# Mutating a nanobody against acylphosphatase

The target is an acylphosphatase from leotiomyceta.

Target sequence: MSKRIAFTVSGEVQGVSYRYFAKKKADGYGLIGWVRNTDDEKVTGEVQGPSSEISKFVEDLNQGPSAAKVSGVEQKELDVKSEGKEEGGFNVVK

Starting nanobody, numbered sequentially along the chain: QVQLQESGGGLVQPGGSLRLSCAASGTTVSLTRMGWYRQAPGKERELVASIGSVGYTFYAESVEGRFTISRDNVKNTLYLQMNSLKPEDTAMYYCRDFYTDSWGQGTQVTVSS

Here is the predicted structure of the unmutated complex.
Amino acid sequence: MSKRIAFTVSGEVQGVSYRYFAKKKADGYGLIGWVRNTDDEKVTGEVQGPSSEISKFVEDLNQGPSAAKVSGVEQKELDVKSEGKEEGGFNVVK
Amino acid sequence: QVQLQESGGGLVQPGGSLRLSCAASGTTVSLTRMGWYRQAPGKERELVASIGSVGYTFYAESVEGRFTISRDNVKNTLYLQMNSLKPEDTAMYYCRDFYTDSWGQGTQVTVSS
């Protein structure tokens, strides 16, 4: 069953290619959603897909790319977007 | 209940082509996100290609330009056209409905001289 979560990544996570790291991981898992930088120096987004793939994605978010220092990943479960309302893929937004 | 049945696998020489089919029941292939995965011996199952309800497609880098995902809404069937096959493409291929998280039983593709 598909799951959707909101995530927020804290730490030294901006300016280290974090959003492109997240997109590459999400694409490889077949997940859809989006990711952006926040004004308070965090990375936030939403991701949807099979719950097992989301678990792998969250593990990757906790690790981050090599230049990042992740201090925490917060999650919040959201309602799954239904057919015709889904994103086409996983997008880096500004 | 969602049921997915793959077919079309087989033995083929390098450079050859195969077309895989995934016949679906209990779901409508045009109203969900569908994908093809493969699993080679000793490796994890990996996403090969997917198609969303609005027709957005994704391909793994290793198959880009050689494989094409499509569907036939009348037959309620998902396809994977595989061209220019390589020994590295040898694997069990699985169909998945992402929304219900349902899998087929798989069809074997073997690329060998």

All structures and binding effects described here come from computation rather than measurement.

## 1. R96K and D101Y

In the binder's CDR3, R96 rests on target P50 and forms a salt bridge with E53, while D101 grazes M1 and P50. The mutant scores far below the starting design, which remains the running best. No reliable binding pose emerges. Lysine keeps the charge but may not reproduce arginine's forked contact, or the tyrosine may crowd the site.

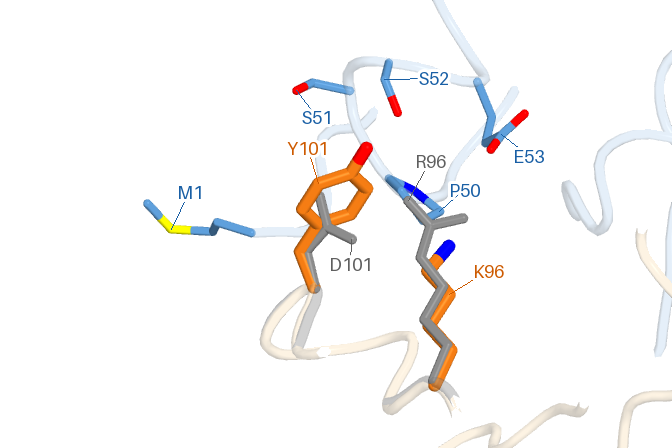
R96K and D101Y overlaid on the earlier pose near target M1, P50 and E53, with old side chains gray, new ones orange and target residues blue. The close-ups each come from a single predicted structure, whose polar contacts are dashed; the description keeps to bonds found in a majority of the models.

## 2. F98S and Y99W

These CDR3 residues both hydrogen-bond through their backbones to target S2; F98 also lies against G30 and P50, and Y99 against V80. The predicted loss is large, and the model cannot place the binder with confidence. Removing one ring while enlarging its neighbor may disturb the fit around S2.

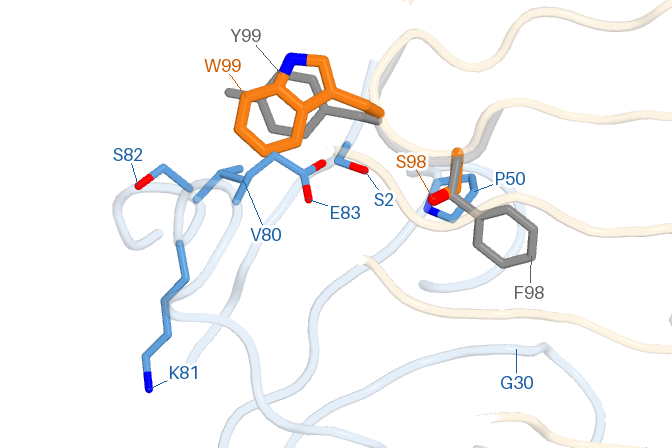
F98S and Y99W overlaid on the earlier pose near target S2, G30, P50 and V80.

## 3. G52S and S53N

In CDR2, G52 brushes target E86 and S53 hydrogen-bonds to it. This pair scores well below the running best. Binder S52 now meets target G88, and N53 bonds to the backbone of E83 and G84 instead of E86. Binder D101 settles on P50, but Y99 loses its backbone pairing with S2. The new contacts apparently do not repay those lost.

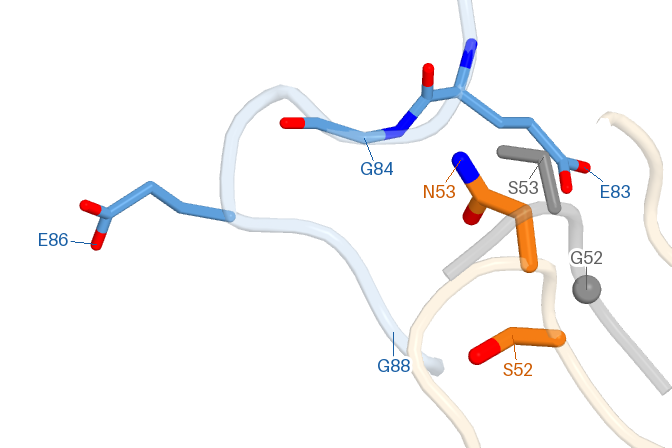
G52S and S53N with target E83, G84, E86 and G88.

## 4. R96Y and T100F

Both mutations put rings into CDR3, where R96 pairs with target E53 and T100 only skims M1. A large predicted loss follows, with no dependable pose. Tyrosine cannot make the salt bridge, a plausible cause, though the phenylalanine's effect cannot be separated out.

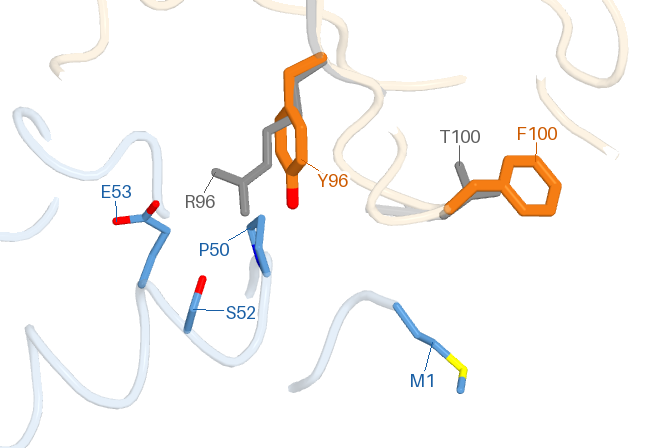
R96Y and T100F overlaid on the earlier pose near target M1, P50 and E53.

## 5. R33F and G52D

R33, in CDR1, leans on target I32, and binder G52 sits at the edge of E86. The score falls far below the running best, and the binding mode is uncertain. The pair removes a positive charge and adds a negative one near the target's acidic loop, which may cause repulsion.

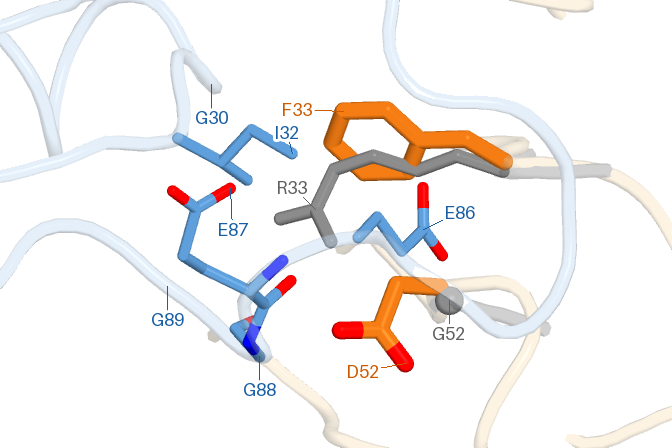
R33F and G52D overlaid on the earlier pose near target I32, E86 and E87.

## 6. R96Q and D101Y

Glutamine replaces the binder arginine that contacts target P50 and E53, and tyrosine again replaces D101, just within reach of M1 and P50. The result is a large predicted loss without a trustworthy pose. Every replacement of R96 has fared badly, suggesting that the arginine matters, although each comes with a second mutation.

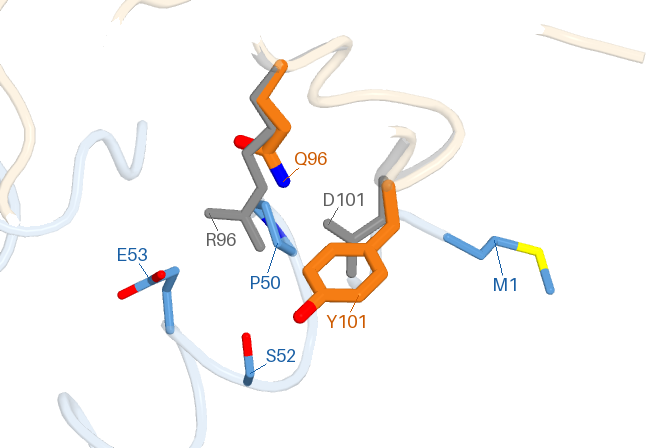
R96Q and D101Y overlaid on the earlier pose near target M1, P50 and E53.

## 7. F58Y and T100S

F58, in CDR2, lies against D27 in a target helix, while binder T100 has slight contact with M1. The mutant scores far below the running best. The model finds no convincing pose, and the original contacts do not explain why such conservative changes cost so much.

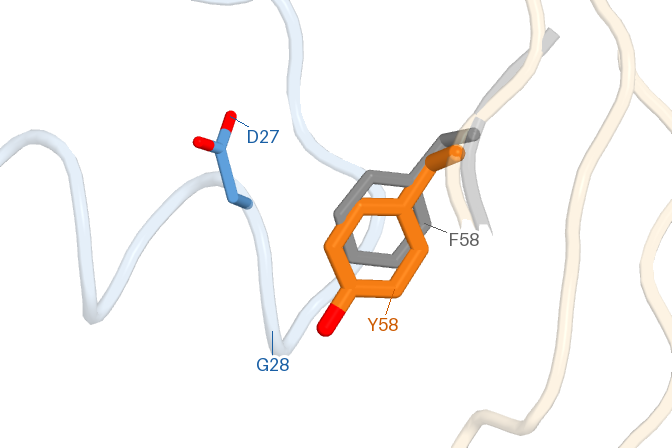
F58Y beside target D27 and G28.

## 8. F98R and Y99F

The binder's F98 ring covers target G30 and P50, and Y99 meets V80. The predicted loss is again large, leaving the pose unresolved. A flexible, charged arginine is probably a poor substitute for a flat ring on a glycine and proline surface, though Y99F may contribute.

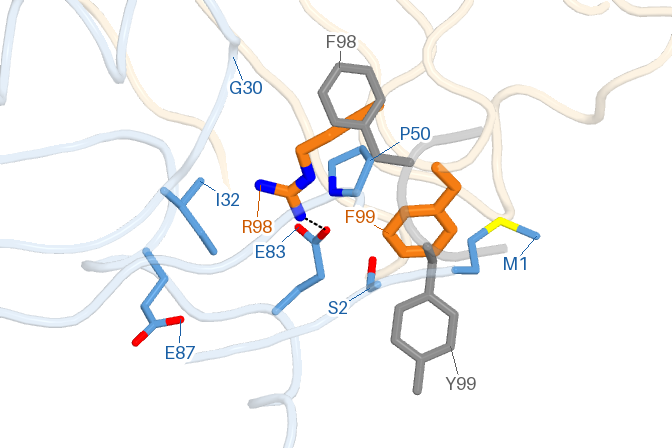
F98R and Y99F near target S2, G30 and P50.

## 9. S53A and Y99F

Each mutation removes a binder hydroxyl: S53 bonds to target E86, and Y99 rests on V80 while its backbone pairs with S2. This mutant scores below the running best. A53 merely grazes G84. F99 keeps a backbone bond to S2 and contacts V80 and S82, while D101 gains contact with P50. The missing E86 bond may explain the cost. The loss is smaller than in mutant 8, consistent with F98R doing harm there.

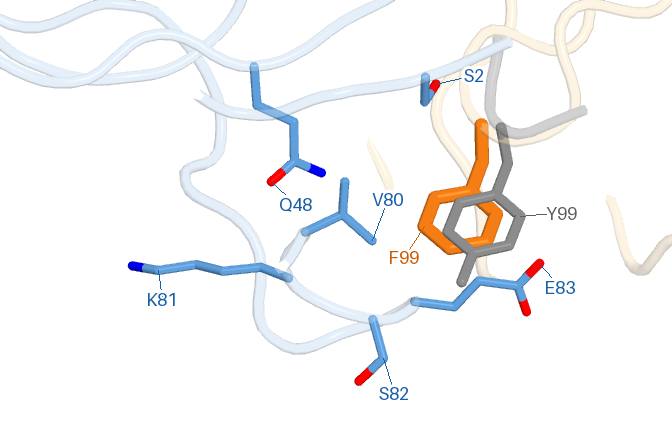
Y99F near target S2, V80 and S82.

## 10. F98Y and Y99I

Binder F98, over target G30 and P50, gains a hydroxyl, and Y99, against V80, trades its ring for a branched chain. The outcome is a predicted loss. Y98 retains the old contacts, and I99 still pairs with S2 but no longer reaches V80. That gap may outweigh a new bond from binder S53 to target E83 and a salt bridge from binder E61 to target K24.

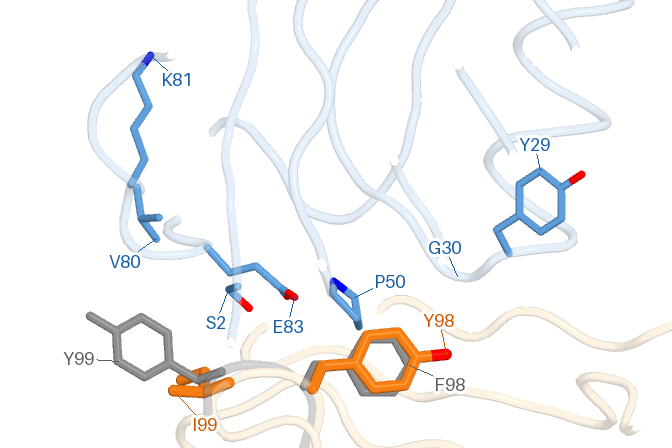
F98Y and Y99I with target S2, G30, P50 and V80.

## 11. G52S and Y56S

In CDR2, G52 lightly touches target E86, and Y56 lies across G88 and G89. The double serine scores far below the running best. Binder S52 hydrogen-bonds to the G88 backbone, but S56 makes no lasting contact. Binder R33 moves from I32 to G30, and F58 picks up G28. Serine may be too short for position 56, although G52S also appears in the large loss of mutant 3.

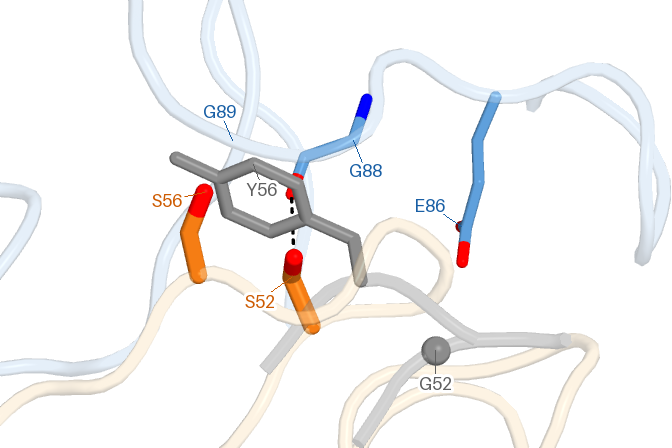
G52S and Y56S beside target E86, G88 and G89.

## 12. R33Y and D101H

Binder R33 contacts target I32, and D101 sits at the fringe of M1 and P50. Replacing both brings a large predicted loss and no credible pose. As in mutant 5, a ring may be a poor stand-in for the long, charged R33, but neither mutant isolates that change.

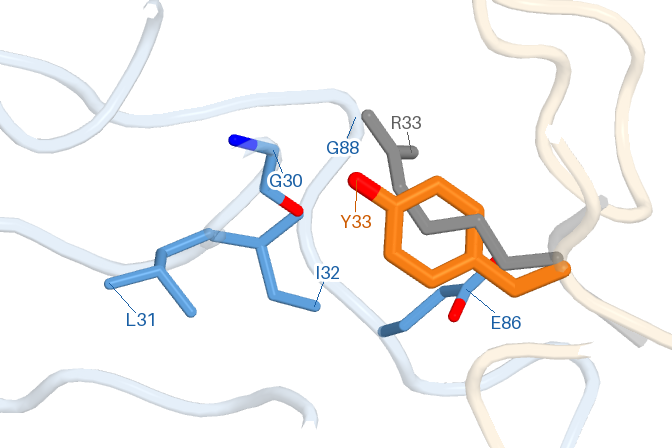
R33Y overlaid on the earlier pose near target G30, I32 and E86.

## 13. Y56T and T100D

The binder's Y56 spans target G88 and G89, while T100 brushes M1. The mutant lands far below the running best in score. T56 reaches only G88, and D100 still just grazes M1. Reduced coverage of the glycines could be responsible, as could extra negative charge facing an acidic region.

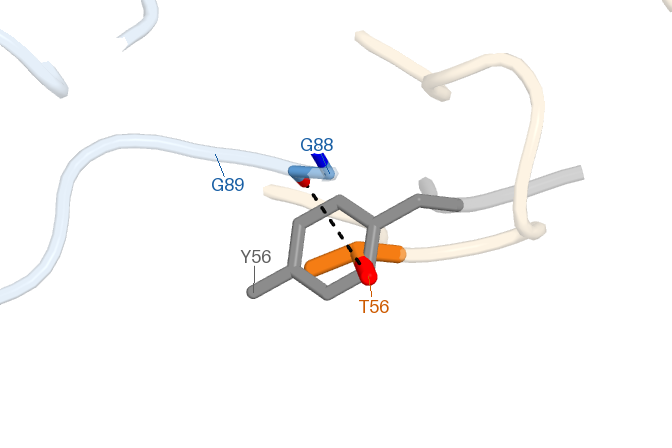
Y56T beside target G88 and G89.

## 14. V54R and T100Y

V54, in CDR2, has no persistent target contact, and T100, in CDR3, only skims M1. The pair gives a predicted gain and becomes the running best, so both mutations carry forward.

R54 hydrogen-bonds to the backbone of target E86 and E87 and lies along E87 and G88. Y100 rests on M1 and E83, pairs backbones with M1 and hydrogen-bonds to E83. Binder L31 also contacts E83 and pairs backbones with G84, while R33 leaves I32 and Y56 loosens from G88. Long side chains with hydrogen-bond donors seem to suit this acidic loop, though the two mutations share the credit.

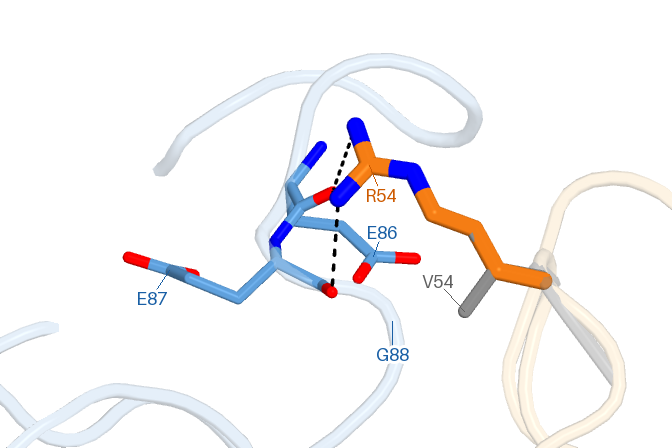
V54R with target E86, E87 and G88, the earlier binder overlaid on the new pose.

## 15. Y56T and Y99D

In the running best, Y56 only grazes target G88 and G89, whereas Y99 contacts M1, V80, S82 and E83 and bonds through its backbone to S2. A large predicted loss results, with no well-defined pose. Aspartate gives up the ring's broad contact and brings a negative charge near E83, a likely cause, although Y56T also features in an earlier loss.

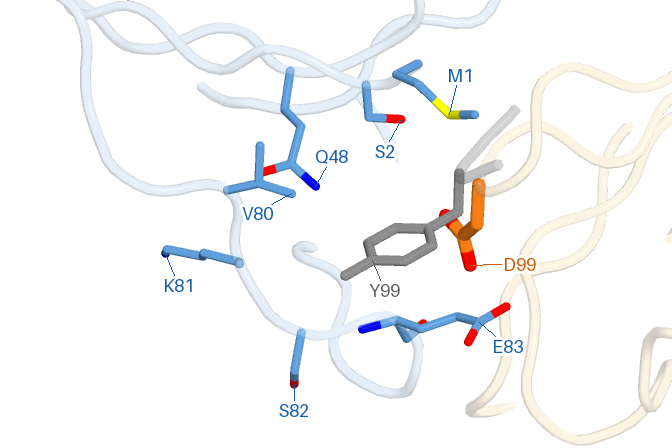
Y99D near target M1, S2, V80, S82 and E83.

## 16. L31K and T32V

In CDR1, L31 lies against target E83 and G84 and pairs backbones with G84; T32 brushes E83 and E86. The mutant scores above the running best and replaces it, carrying both mutations forward. K31 and V32 make the same contacts as before, so these do not explain the gain. Lysine's positive charge may complement the nearby glutamates, though no salt bridge appears.

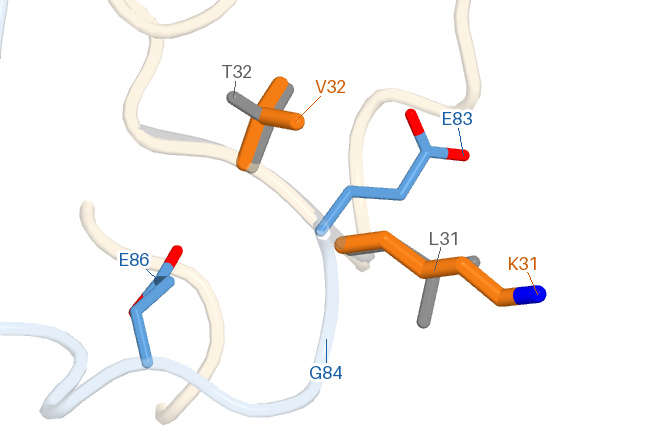
L31K and T32V with target E83, G84 and E86.

## 17. Y56Q and F58Y

In CDR2, Y56 has only faint contact with target K23, G88 and G89, while F58 rests on D27 and G28. The pair yields a predicted gain, and both mutations join the running best. Q56 hydrogen-bonds to the E87 backbone and sits against G88; Y58 keeps the helix contacts. Glutamine may offer polar reach that serine and threonine lack. F58Y also occurs in mutant 7's large loss, so its effect may depend on the accompanying changes.

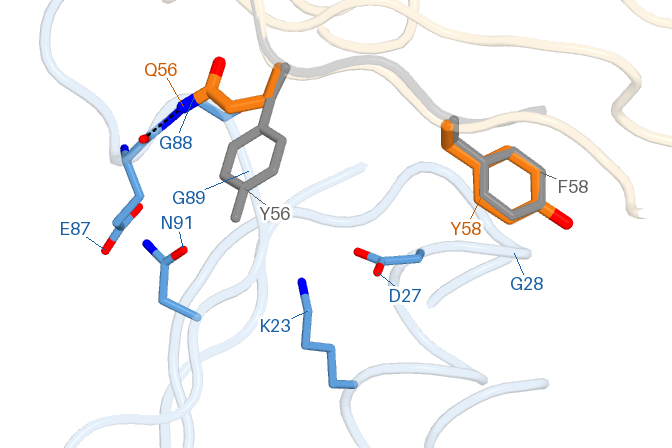
Y56Q and F58Y near target D27, G28, E87 and G88.

## 18. F98Y and Y99G

Binder F98 covers target G30 and P50, Y99 contacts M1, V80, S82 and E83, and both backbones bond to S2. This mutant scores far below the running best and is dropped. The pose shifts: Y98 moves to I32, and G99 has no stable contact. Binder K31 loses E83 and its G84 bond, and R33 loses G30. Since Y98 keeps its place in mutant 10, the glycine is the likelier cause, removing a side chain and loosening the loop.

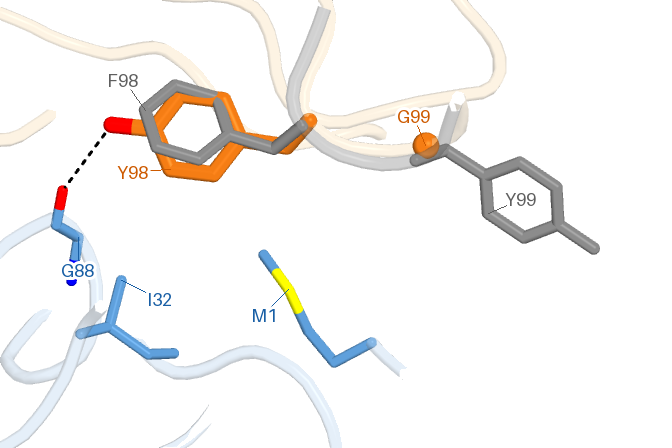
F98Y and Y99G near target M1, I32 and G88, the earlier binder overlaid on the new pose.

## The resulting design

The best design overall is mutant 17, carrying L31K, T32V, V54R, Y56Q, F58Y and T100Y. It scores far above the start, with a confidently predicted interface.

Final sequence: QVQLQESGGGLVQPGGSLRLSCAASGTTVSKVRMGWYRQAPGKERELVASIGSRGQTYYAESVEGRFTISRDNVKNTLYLQMNSLKPEDTAMYYCRDFYYDSWGQGTQVTVSS

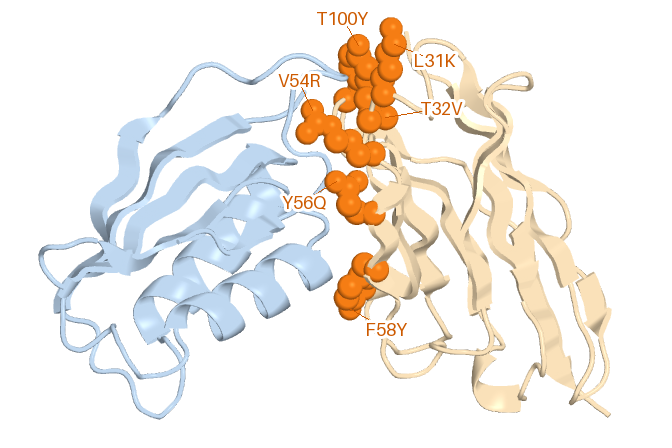
The whole final complex, with the target pale blue, the binder pale orange and side chains that differ from the start as orange spheres.

## What this target wants from a binder

Because the mutations come in pairs, preferences at single positions are inferences. In CDR3, the predictions favor R96 against target E53 and three consecutive rings: F98 over G30 and P50, Y99 among M1, V80, S82 and E83, and Y100 against M1 with a bond to E83. Their backbones hold the target's N-terminus.

Along the target's acidic loop from E83 to G88, the predictions favor positive or polar side chains. Binder S53 bonds to E86, while R33, R54 and Q56 reach the loop's backbone and K31 pairs backbones with G84. At the target helix, an aromatic residue at binder position 58 covers D27 and G28, with framework L47 also meeting G28.

The predictions disfavor mutants that replace binder R33, S53 or R96, add a side chain at G52, shorten position 56 to serine or threonine, remove the ring at 98 or 99, or introduce aspartate near the target's glutamates.